The binder covers a patch of helices, loops and short strand segments on an NTP transferase domain-containing protein from Halobacteria. It is an antibody Fv, with heavy (HC) and light (LC) chains each numbered sequentially. All structures and binding outcomes here are computed, and none has been measured.

Target: MCGGRGTRLGAPVEKPLVEVCGRPMLDHVVEALQQSRVETIYAVTSPHTPETRTRASNLELHCIDAPGDGYVSDLGYALDRVLRPVVTVVADLPLLLPDHVDAVVEAAEGGSLTVCVPVARKRSLGSSVDESLVFDYRGTPVCPAGLGVVGADSAQPDESATEHTDEATSEHTDDSDTDSTVYLTTDSRLALNVNRPTDIELAEGGCE

Starting design: VH: EVQLQQSGAELVKPGASVKLSCTASGFKSKNNAIHWVKQRPEKGLEWIGRILILSGETKYDPKFQDKATITADTSSNTAYLQLSSLTSEDTAVYYCAGSVLGTRFYWGQGTTLTVSS VL: DIQMTQSPASLSASVGETVTITCRASGNVYNALAWYQQKQGKSPQLLVYNANKRADGVPSRFSGSGSGTQYSLKINSLQPEDFGSYYCQHNFDPPNTFGGGTKLEIK

Folding the sequences together gives this model.
């Protein structure tokens, strides 16, 4: 998902194009996906991110030009145009590894899965936390890492699927939403979304 | 394994047009592109342009934008290079090259084009 | 548009020597750089991609290095089959331009 404007970073460039260790964040994420078991990579872009659209084309990605009506709406638009199961990943995870992608594909087993990190873990690393995304999972405050799988089944782009794919919600129902599970991790690389300038400094310490 | 097979040699007259073909097989990823490259003996390799097979989206070097048209047939995984208004400067070997996300290039055998009156 | 300046244009070396070919990009290409070998009358063949990753089947005496705007191909212990032409190419943003080439002659 590449529609971010980068407002919180204060940068003159679109958020996916903010550099970490001398490379755009988008390039890091794409490289991890390329080296994973996924066969086709789509870039979901919006009219708000024309430079990101150009970069995605130059990376030879298949671009889905979403309307720019917000993250949830644009994700639904993209999900109607791709085969499921599909891996979803945000562009602000510059430390993503191919093994992370492969692990979530395997764990999902064709169903829906959302990777989540304990808020305490993000805070102990000094990573920024978007409080609007925080929810309770079995007594632990967690937030989505921005990596997941949308399965073929009940994860519809209607009211419930749209809300679940927007964030990993605490409203996991065991029966009606068996394809959507929380994958809890303390992995430091998945805990680091780059939303603020201090996140860039942390990410650059983890580059390899 | 990725393989690219190009059409045979062409001998054409100045002012004519020609359409060269390149058929790719063995790509695992659907994110593949076909690039076209010109080689004259004394000029080295020149990138002409590329097409994304699934979308048909093209990019060209400005030097070739009025000379070359790249198209593809997704069902046969074949790309085409059409060259128009041929002159002696167009005499060269033309290569196609398949790429996966712009990172690895697999080359065809080349097609010799001779433009002669 | 990014231009590639490759040097030297020609090079003579003896079997067993180590040679280095360089490419300078007019702008950052973010390690999206490839090296090719071309034998007389044959298609180019990929040696190195992403600046430092050796293609399958390429002997370990070939190595790539560099970042930003400066890149190199090193051939250790030169063999008779290594003569031919060498090209760099960036693959960051179209046009994906080539260096001018280096003709390697073994003496």
């Amino acid at each position: 998902m590449c529609g971010g404007r980068g407002t919180r970073l204060g940068a003159p460039v679109e958020k996916p194009l903010v550099e970490v260790c001398g490379r755009p964040m988008l390039d890091h994420v794409v490289e991890a996906l390329q080296q994973s078991r996924v066969e086709t990579i789509y870039a979901v872009t919006s009219p708000h991110t024309p430079e990101t659209r150009t970069r995605a084309s130059n990376l030879e990605l298949h671009c889905i030009d979403a309307p720019g009506d917000g993250y949830v709406s644009d994700l639904g638009y993209a999900l109607d145009r791709v085969l499921r199961p599909v891996v979803t990943v945000v562009a602000d995870l510059p430390l993503l590894l191919p093994d992370h992608v492969d692990a979530v594909v395997e764990a999902a087993e064709g169903g829906s899965l959302t990777v989540c990190v304990p808020v305490a873990r993000k805070r102990s690393l000094g990573s920024s936390v978007d409080e609007s995304l925080v929810f309770d999972y079995r007594g632990t405050p967690v937030c989505p890492a921005g990596l997941g799988v949308v399965g073929a089944d009940s994860a519809q782009p209607d009211e419930s699927a749209t809300e679940h794919t927007d964030e990993a919600t605490s409203e996991h129902t065991d029966d009606s939403d068996t394809d959507s599970t929380v994958y809890l991790t303390t992995d430091s690389r998945l805990a680091l979304n780059v939303n603020r300038p201090t996140d860039i400094e942390l990410a650059e310490g983890g580059c390899e | 394994e990725v393989q690219l097979q190009q059409s045979g040699a062409e001998l054409v007259k100045p002012g004519a047009s020609v359409k060269l073909s390149c058929t790719a097989s063995g790509f695992k990823s659907k994110n593949n592109a076909i690039h076209w490259v010109k080689q004259r003996p004394e000029k080295g390799l020149e990138w002409i342009g590329r097409i994304l097979i699934l979308s048909g989206e093209t990019k060209y070097d400005p030097k070739f934008q009025d000379k070359a048209t790249i198209t593809a047939d997704t069902s046969s995984n074949t790309a085409y290079l059409q060259l128009s208004s041929l002159t002696s400067e167009d005499t060269a070997v033309y290569y196609c090259a398949g790429s996966v996300l712009g990172t690895r290039f697999y080359w065809g055998q080349g097609t010799t084009l001779t433009v002669s009156s | 548009d990014i231009q590639m300046t490759q040097s030297p244009a020609s090079l003579s070396a003896s079997v067993g020597e180590t040679v280095t070919i360089t490419c300078r990009a007019s702008g950052n290409v973010y390690n999206a750089l490839a090296w090719y070998q071309q034998k007389q009358g044959k298609s180019p063949q990929l040696l190195v991609y992403n600046a430092n990753k050796r293609a399958d089947g390429v002997p370990s005496r070939f190595s790539g290095s560099g970042s930003g705007t400066q890149y190199s191909l090193k051939i250790n212990s030169l063999q008779p089959e290594d003569f031919g032409s060498y090209y760099c190419q960036h693959n960051f943003d179209p046009p994906n331009t080539f260096g001018g080439g280096t003709k390697l002659e073994i003496k």

Initially, the HC loops surround target E60 and reach Q34 and E39 to I41, while the LC meets target E19 to P24, R55 and N58. Each design modifies the template, the best design so far.

With HC S29->R, L101->Y and G102->F, plus LC D93->E, the predicted change in binding is a decrease. In CDR-H3, Y101 touches more target than leucine did, but F102 loses glycine's backbone hydrogen bond to target E60. HC R29 loses serine's bond to the target E39 backbone, and LC E93 loses aspartate's salt bridge to target R55. Extra packing apparently cannot compensate.

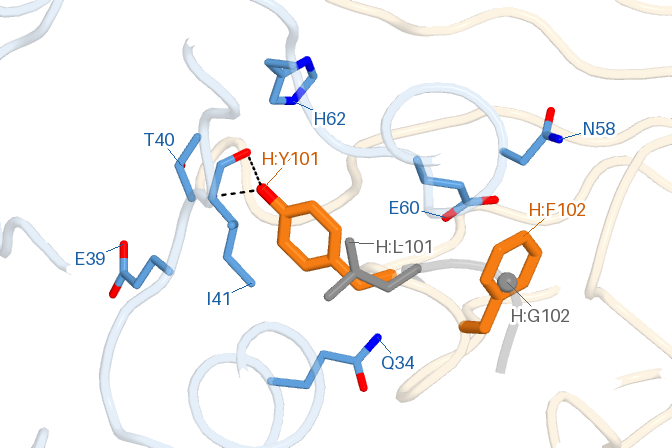
HC L101->Y and G102->F near target Q34, T40, I41 and E60, with old side chains gray, new ones orange and target residues blue. The close-ups each come from a single predicted structure, whose polar contacts are dashed; the discussion ignores those that don't recur across predictions.

If HC L52->F, V100->A and G102->L are introduced, the predicted verdict is severe impairment. No reliable pose emerges. In the template, L52 (CDR-H2) and G102 both contact target E60 and V100 grazes it, so larger residues at 52 and 102 may crowd this site.

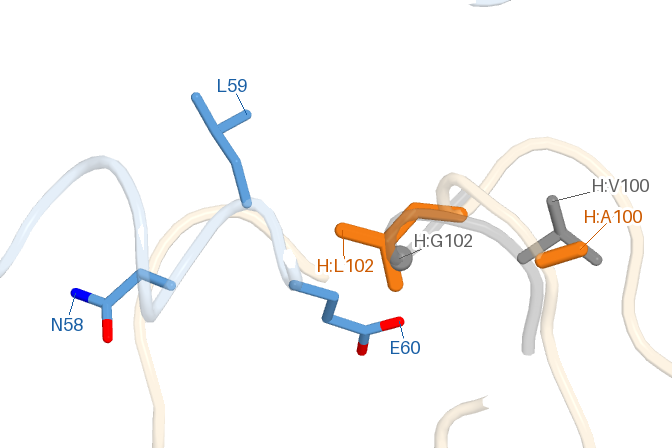
HC G102->L and V100->A, laid onto the template's pose, beside target N58, L59 and E60.

Should HC K30->P and T103->N be adopted, the target is expected to be held more weakly. N103 preserves threonine's hydrogen bond to target Q34. In CDR-H1, however, proline largely gives up lysine's packing on target T40, and neighboring HC N31 stops packing on target I41. Proline's rigid backbone may distort the loop.

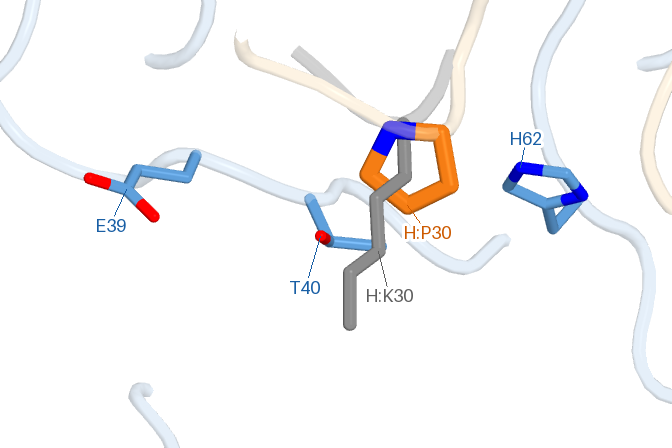
HC K30->P beside target E39, T40 and H62.

For predicted binding, HC G102->A with LC F92->Y is beneficial. Alanine keeps the backbone bond to target E60 and adds packing there, while HC N31 gains a bond to E60's backbone. Y92, in CDR-L3, contacts target R55 as phenylalanine did. A methyl group plausibly fills a small gap, though neither change is tested alone. Both enter the template.

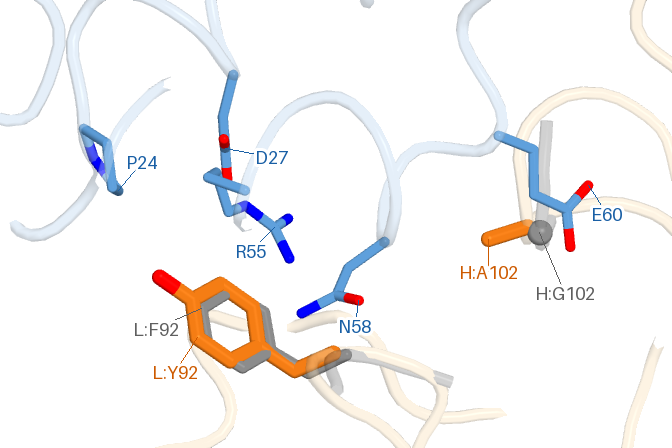
LC F92->Y and HC G102->A with target P24, R55, N58 and E60.

Predicted affinity after LC D93->S is improved. This CDR-L3 aspartate had a salt bridge to target R55 and a hydrogen bond to N58, whereas serine only brushes N58. The contacts do not explain the gain, although shedding negative charge near an acidic target could help. S93 is carried forward.

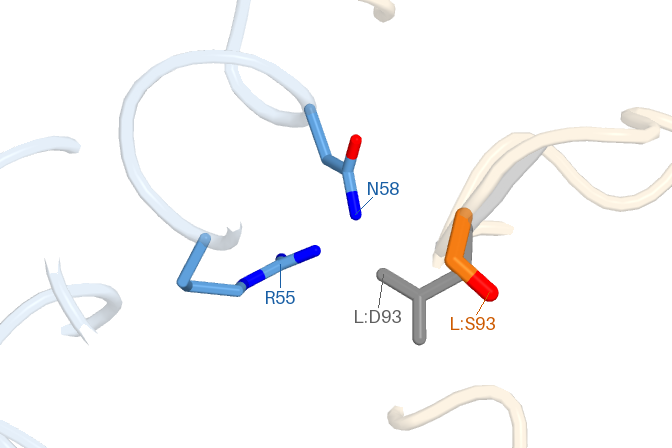
LC D93->S beside target R55 and N58.

For HC S29->N, E57->D and S99->H, plus LC P94->N, the computed effect on binding is a decrease. HC N29 and D57 lose hydrogen bonds to target E39 and S57, respectively, and LC N94 loses proline's packing on target N58. H99 still bonds to target E60, but the HC 101 and 102 backbones let go, perhaps displaced by the larger histidine.

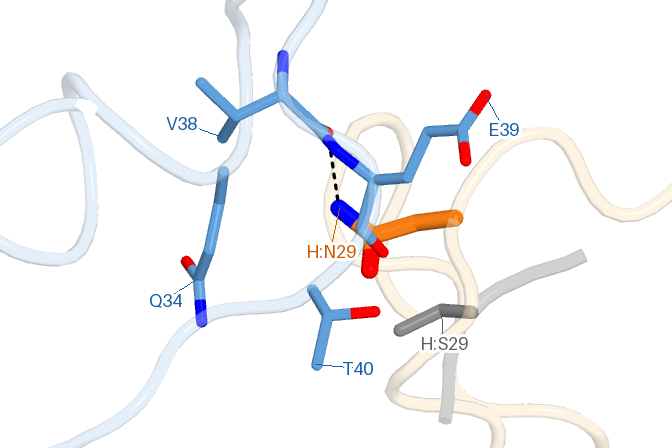
HC S29->N with target Q34, V38, E39 and T40.

Introducing HC L52->F, L54->I, V100->L and A102->S brings a verdict of severe predicted impairment, with no dependable pose. L54 and V100 touched the target only lightly, whereas L52 and A102 packed on target E60. Phenylalanine at 52 is again a suspect, but the other changes may contribute.

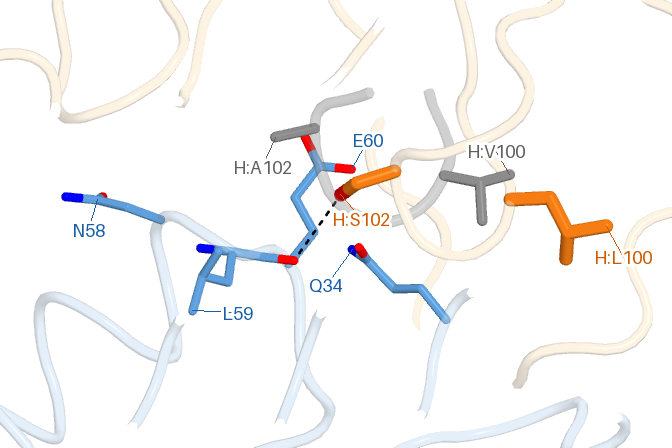
HC A102->S and V100->L near target Q34, L59 and E60.

Should HC R104->K be adopted, the target is expected to be held about equally tightly. Neither positive side chain makes a steady contact from this CDR-H3 position, which probably explains the tolerance. The template keeps arginine.

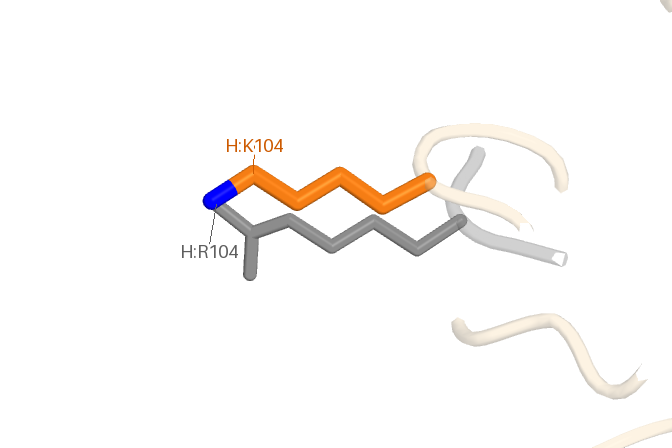
HC R104->K, with no target residue close enough to draw.

Combining HC E57->D and T58->I with LC Y92->F and S93->D is predicted to be detrimental. HC D57 keeps the bond to target S57, HC 58 stays out of contact, and LC F92 still meets target R55. LC D93 bonds to target N58, yet reverses an earlier favorable change. Bonds from HC R50 to target S57 and HC T103 to target Q34 also disappear, so the cause may be shared.

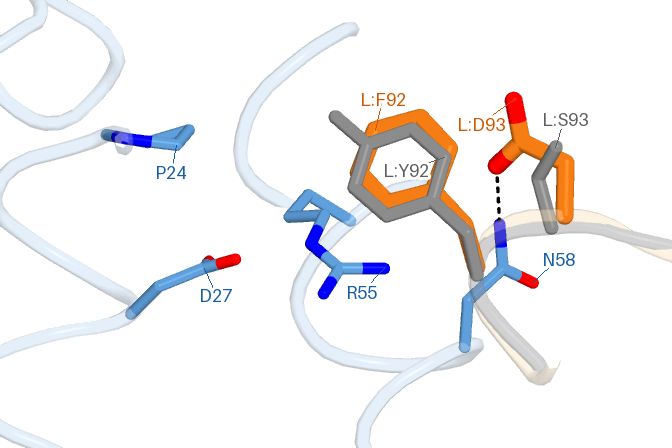
LC Y92->F and S93->D with target P24, R55 and N58.

Modelled affinity after HC L52->W and E57->Q is greatly reduced. These CDR-H2 positions had packed on target E60 and bonded to target S57, respectively, and now no pose is trustworthy. An aromatic ring at 52 again accompanies a collapse, suggesting too little room beside E60.

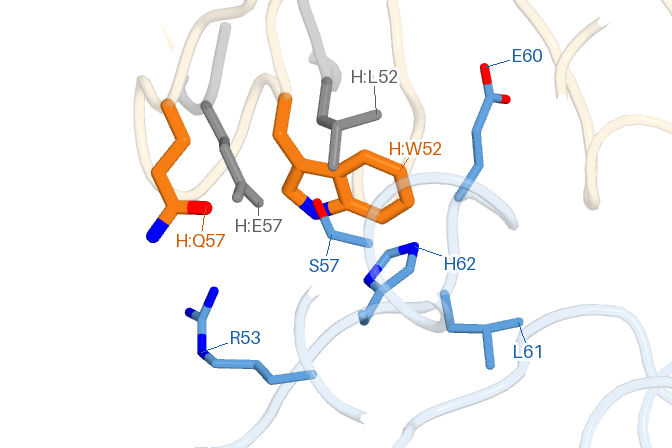
HC L52->W and E57->Q near target R53, S57, E60 and H62.

With HC K30->G, H35->E, E57->A and L101->P, the predicted change in binding is a large decrease. The model cannot place the binder reliably. Glutamate at 35 would put a like charge where histidine bonded to target E60, and proline lacks the backbone NH with which L101 could bond to it. Glycine and alanine also remove side chains that met target T40 and S57.

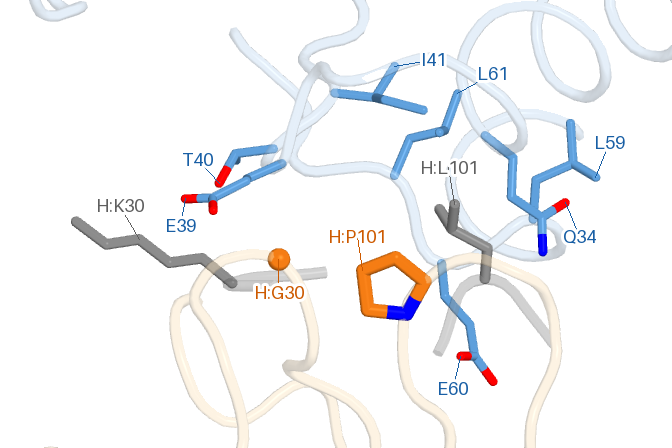
HC L101->P and K30->G, laid onto the template's pose, near target Q34, T40 and E60.

If HC K30->V and T103->S are introduced with LC Y30->S, the predicted verdict is improvement. HC V30 keeps the packing on target T40. LC S30, in CDR-L1, retains the bond to target E19 but sheds tyrosine's packing on G22 to P24. HC S103 releases target Q34, which HC V100 and R104 now engage, while HC L101 reaches target V30. Smaller side chains may let CDR-H3 settle against this helix. All three changes join the template.

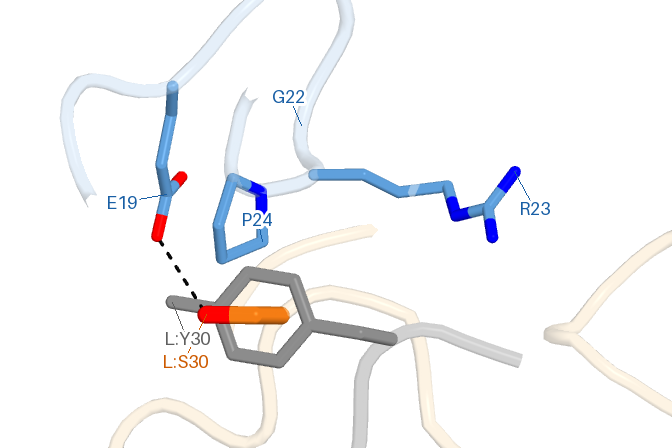
LC Y30->S beside target E19, G22, R23 and P24.

Should HC G56->R be adopted, the predicted hold on the target is about as tight as before. Neither residue at this CDR-H2 position contacts the target steadily, so the added charge seems to find no partner. The template is unchanged.

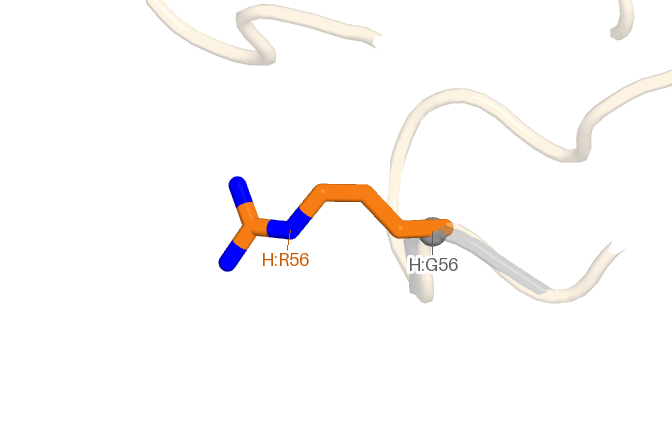
HC G56->R, with no target residue near enough to show.

For predicted binding, HC G56->R and F105->Y with LC N91->S and Y92->W are beneficial. HC 56 and 105 remain out of contact, and LC 91 stays peripheral. The larger LC W92 keeps tyrosine's contacts with target R55, adds packing on P24 and bonds through its backbone to N58. HC R104 trades its bond to target Q34 for a salt bridge with E31, while HC L101 packs on E31 but loses its bond to E60. The tryptophan and salt bridge are plausible contributors, though neither is isolated. All four changes are kept.

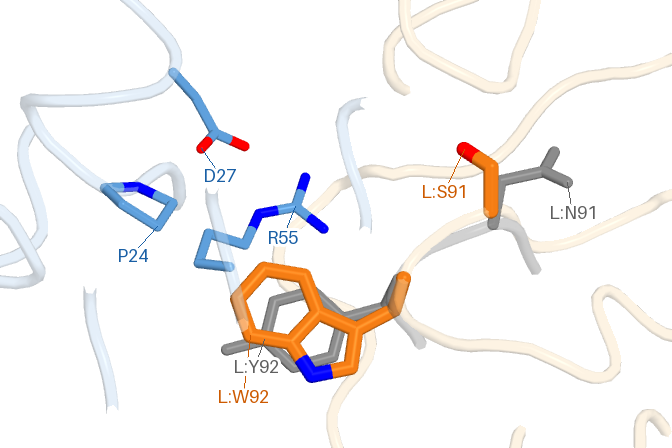
LC Y92->W and N91->S with target P24, D27 and R55.

That design is the overall best, with a confidently modelled interface and far better predicted binding than the start.

Final design: VH: EVQLQQSGAELVKPGASVKLSCTASGFKSVNNAIHWVKQRPEKGLEWIGRILILSRETKYDPKFQDKATITADTSSNTAYLQLSSLTSEDTAVYYCAGSVLASRYYWGQGTTLTVSS VL: DIQMTQSPASLSASVGETVTITCRASGNVSNALAWYQQKQGKSPQLLVYNANKRADGVPSRFSGSGSGTQYSLKINSLQPEDFGSYYCQHSWSPPNTFGGGTKLEIK

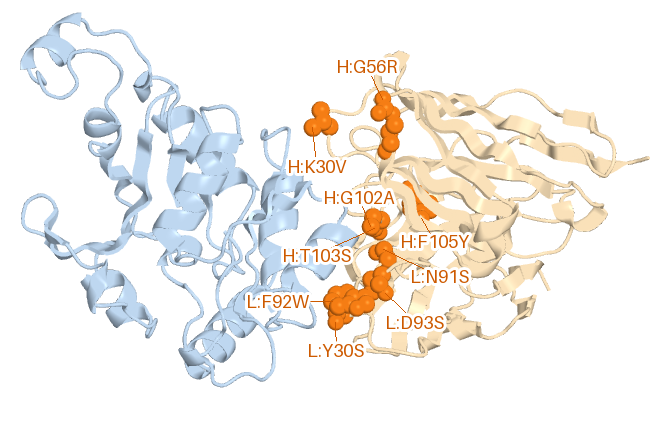
The final complex, with the target pale blue, the binder pale orange and side chains that differ from the start as orange spheres.

The predictions favor a snug site around target E60, with hydrogen bonds from HC H35, S99 and the backbone of a small A102, and packing from L52. Along target E39 to I41, they favor polar HC S29 and N31 flanking valine at 30. The target helix bearing V30, E31 and Q34 suits hydrophobic HC V100 and L101, with positive R104 for E31. On the LC, they favor a large aromatic at 92 against target P24 and R55, proline at 94 against N58, and small, neutral serines at 30 and 93.

They disfavor aspartate at LC 93. Aromatics at HC 52, bulk at HC 102, acid at HC 35 and proline at HC 30 or 101 also look best avoided, although each appears only alongside other changes.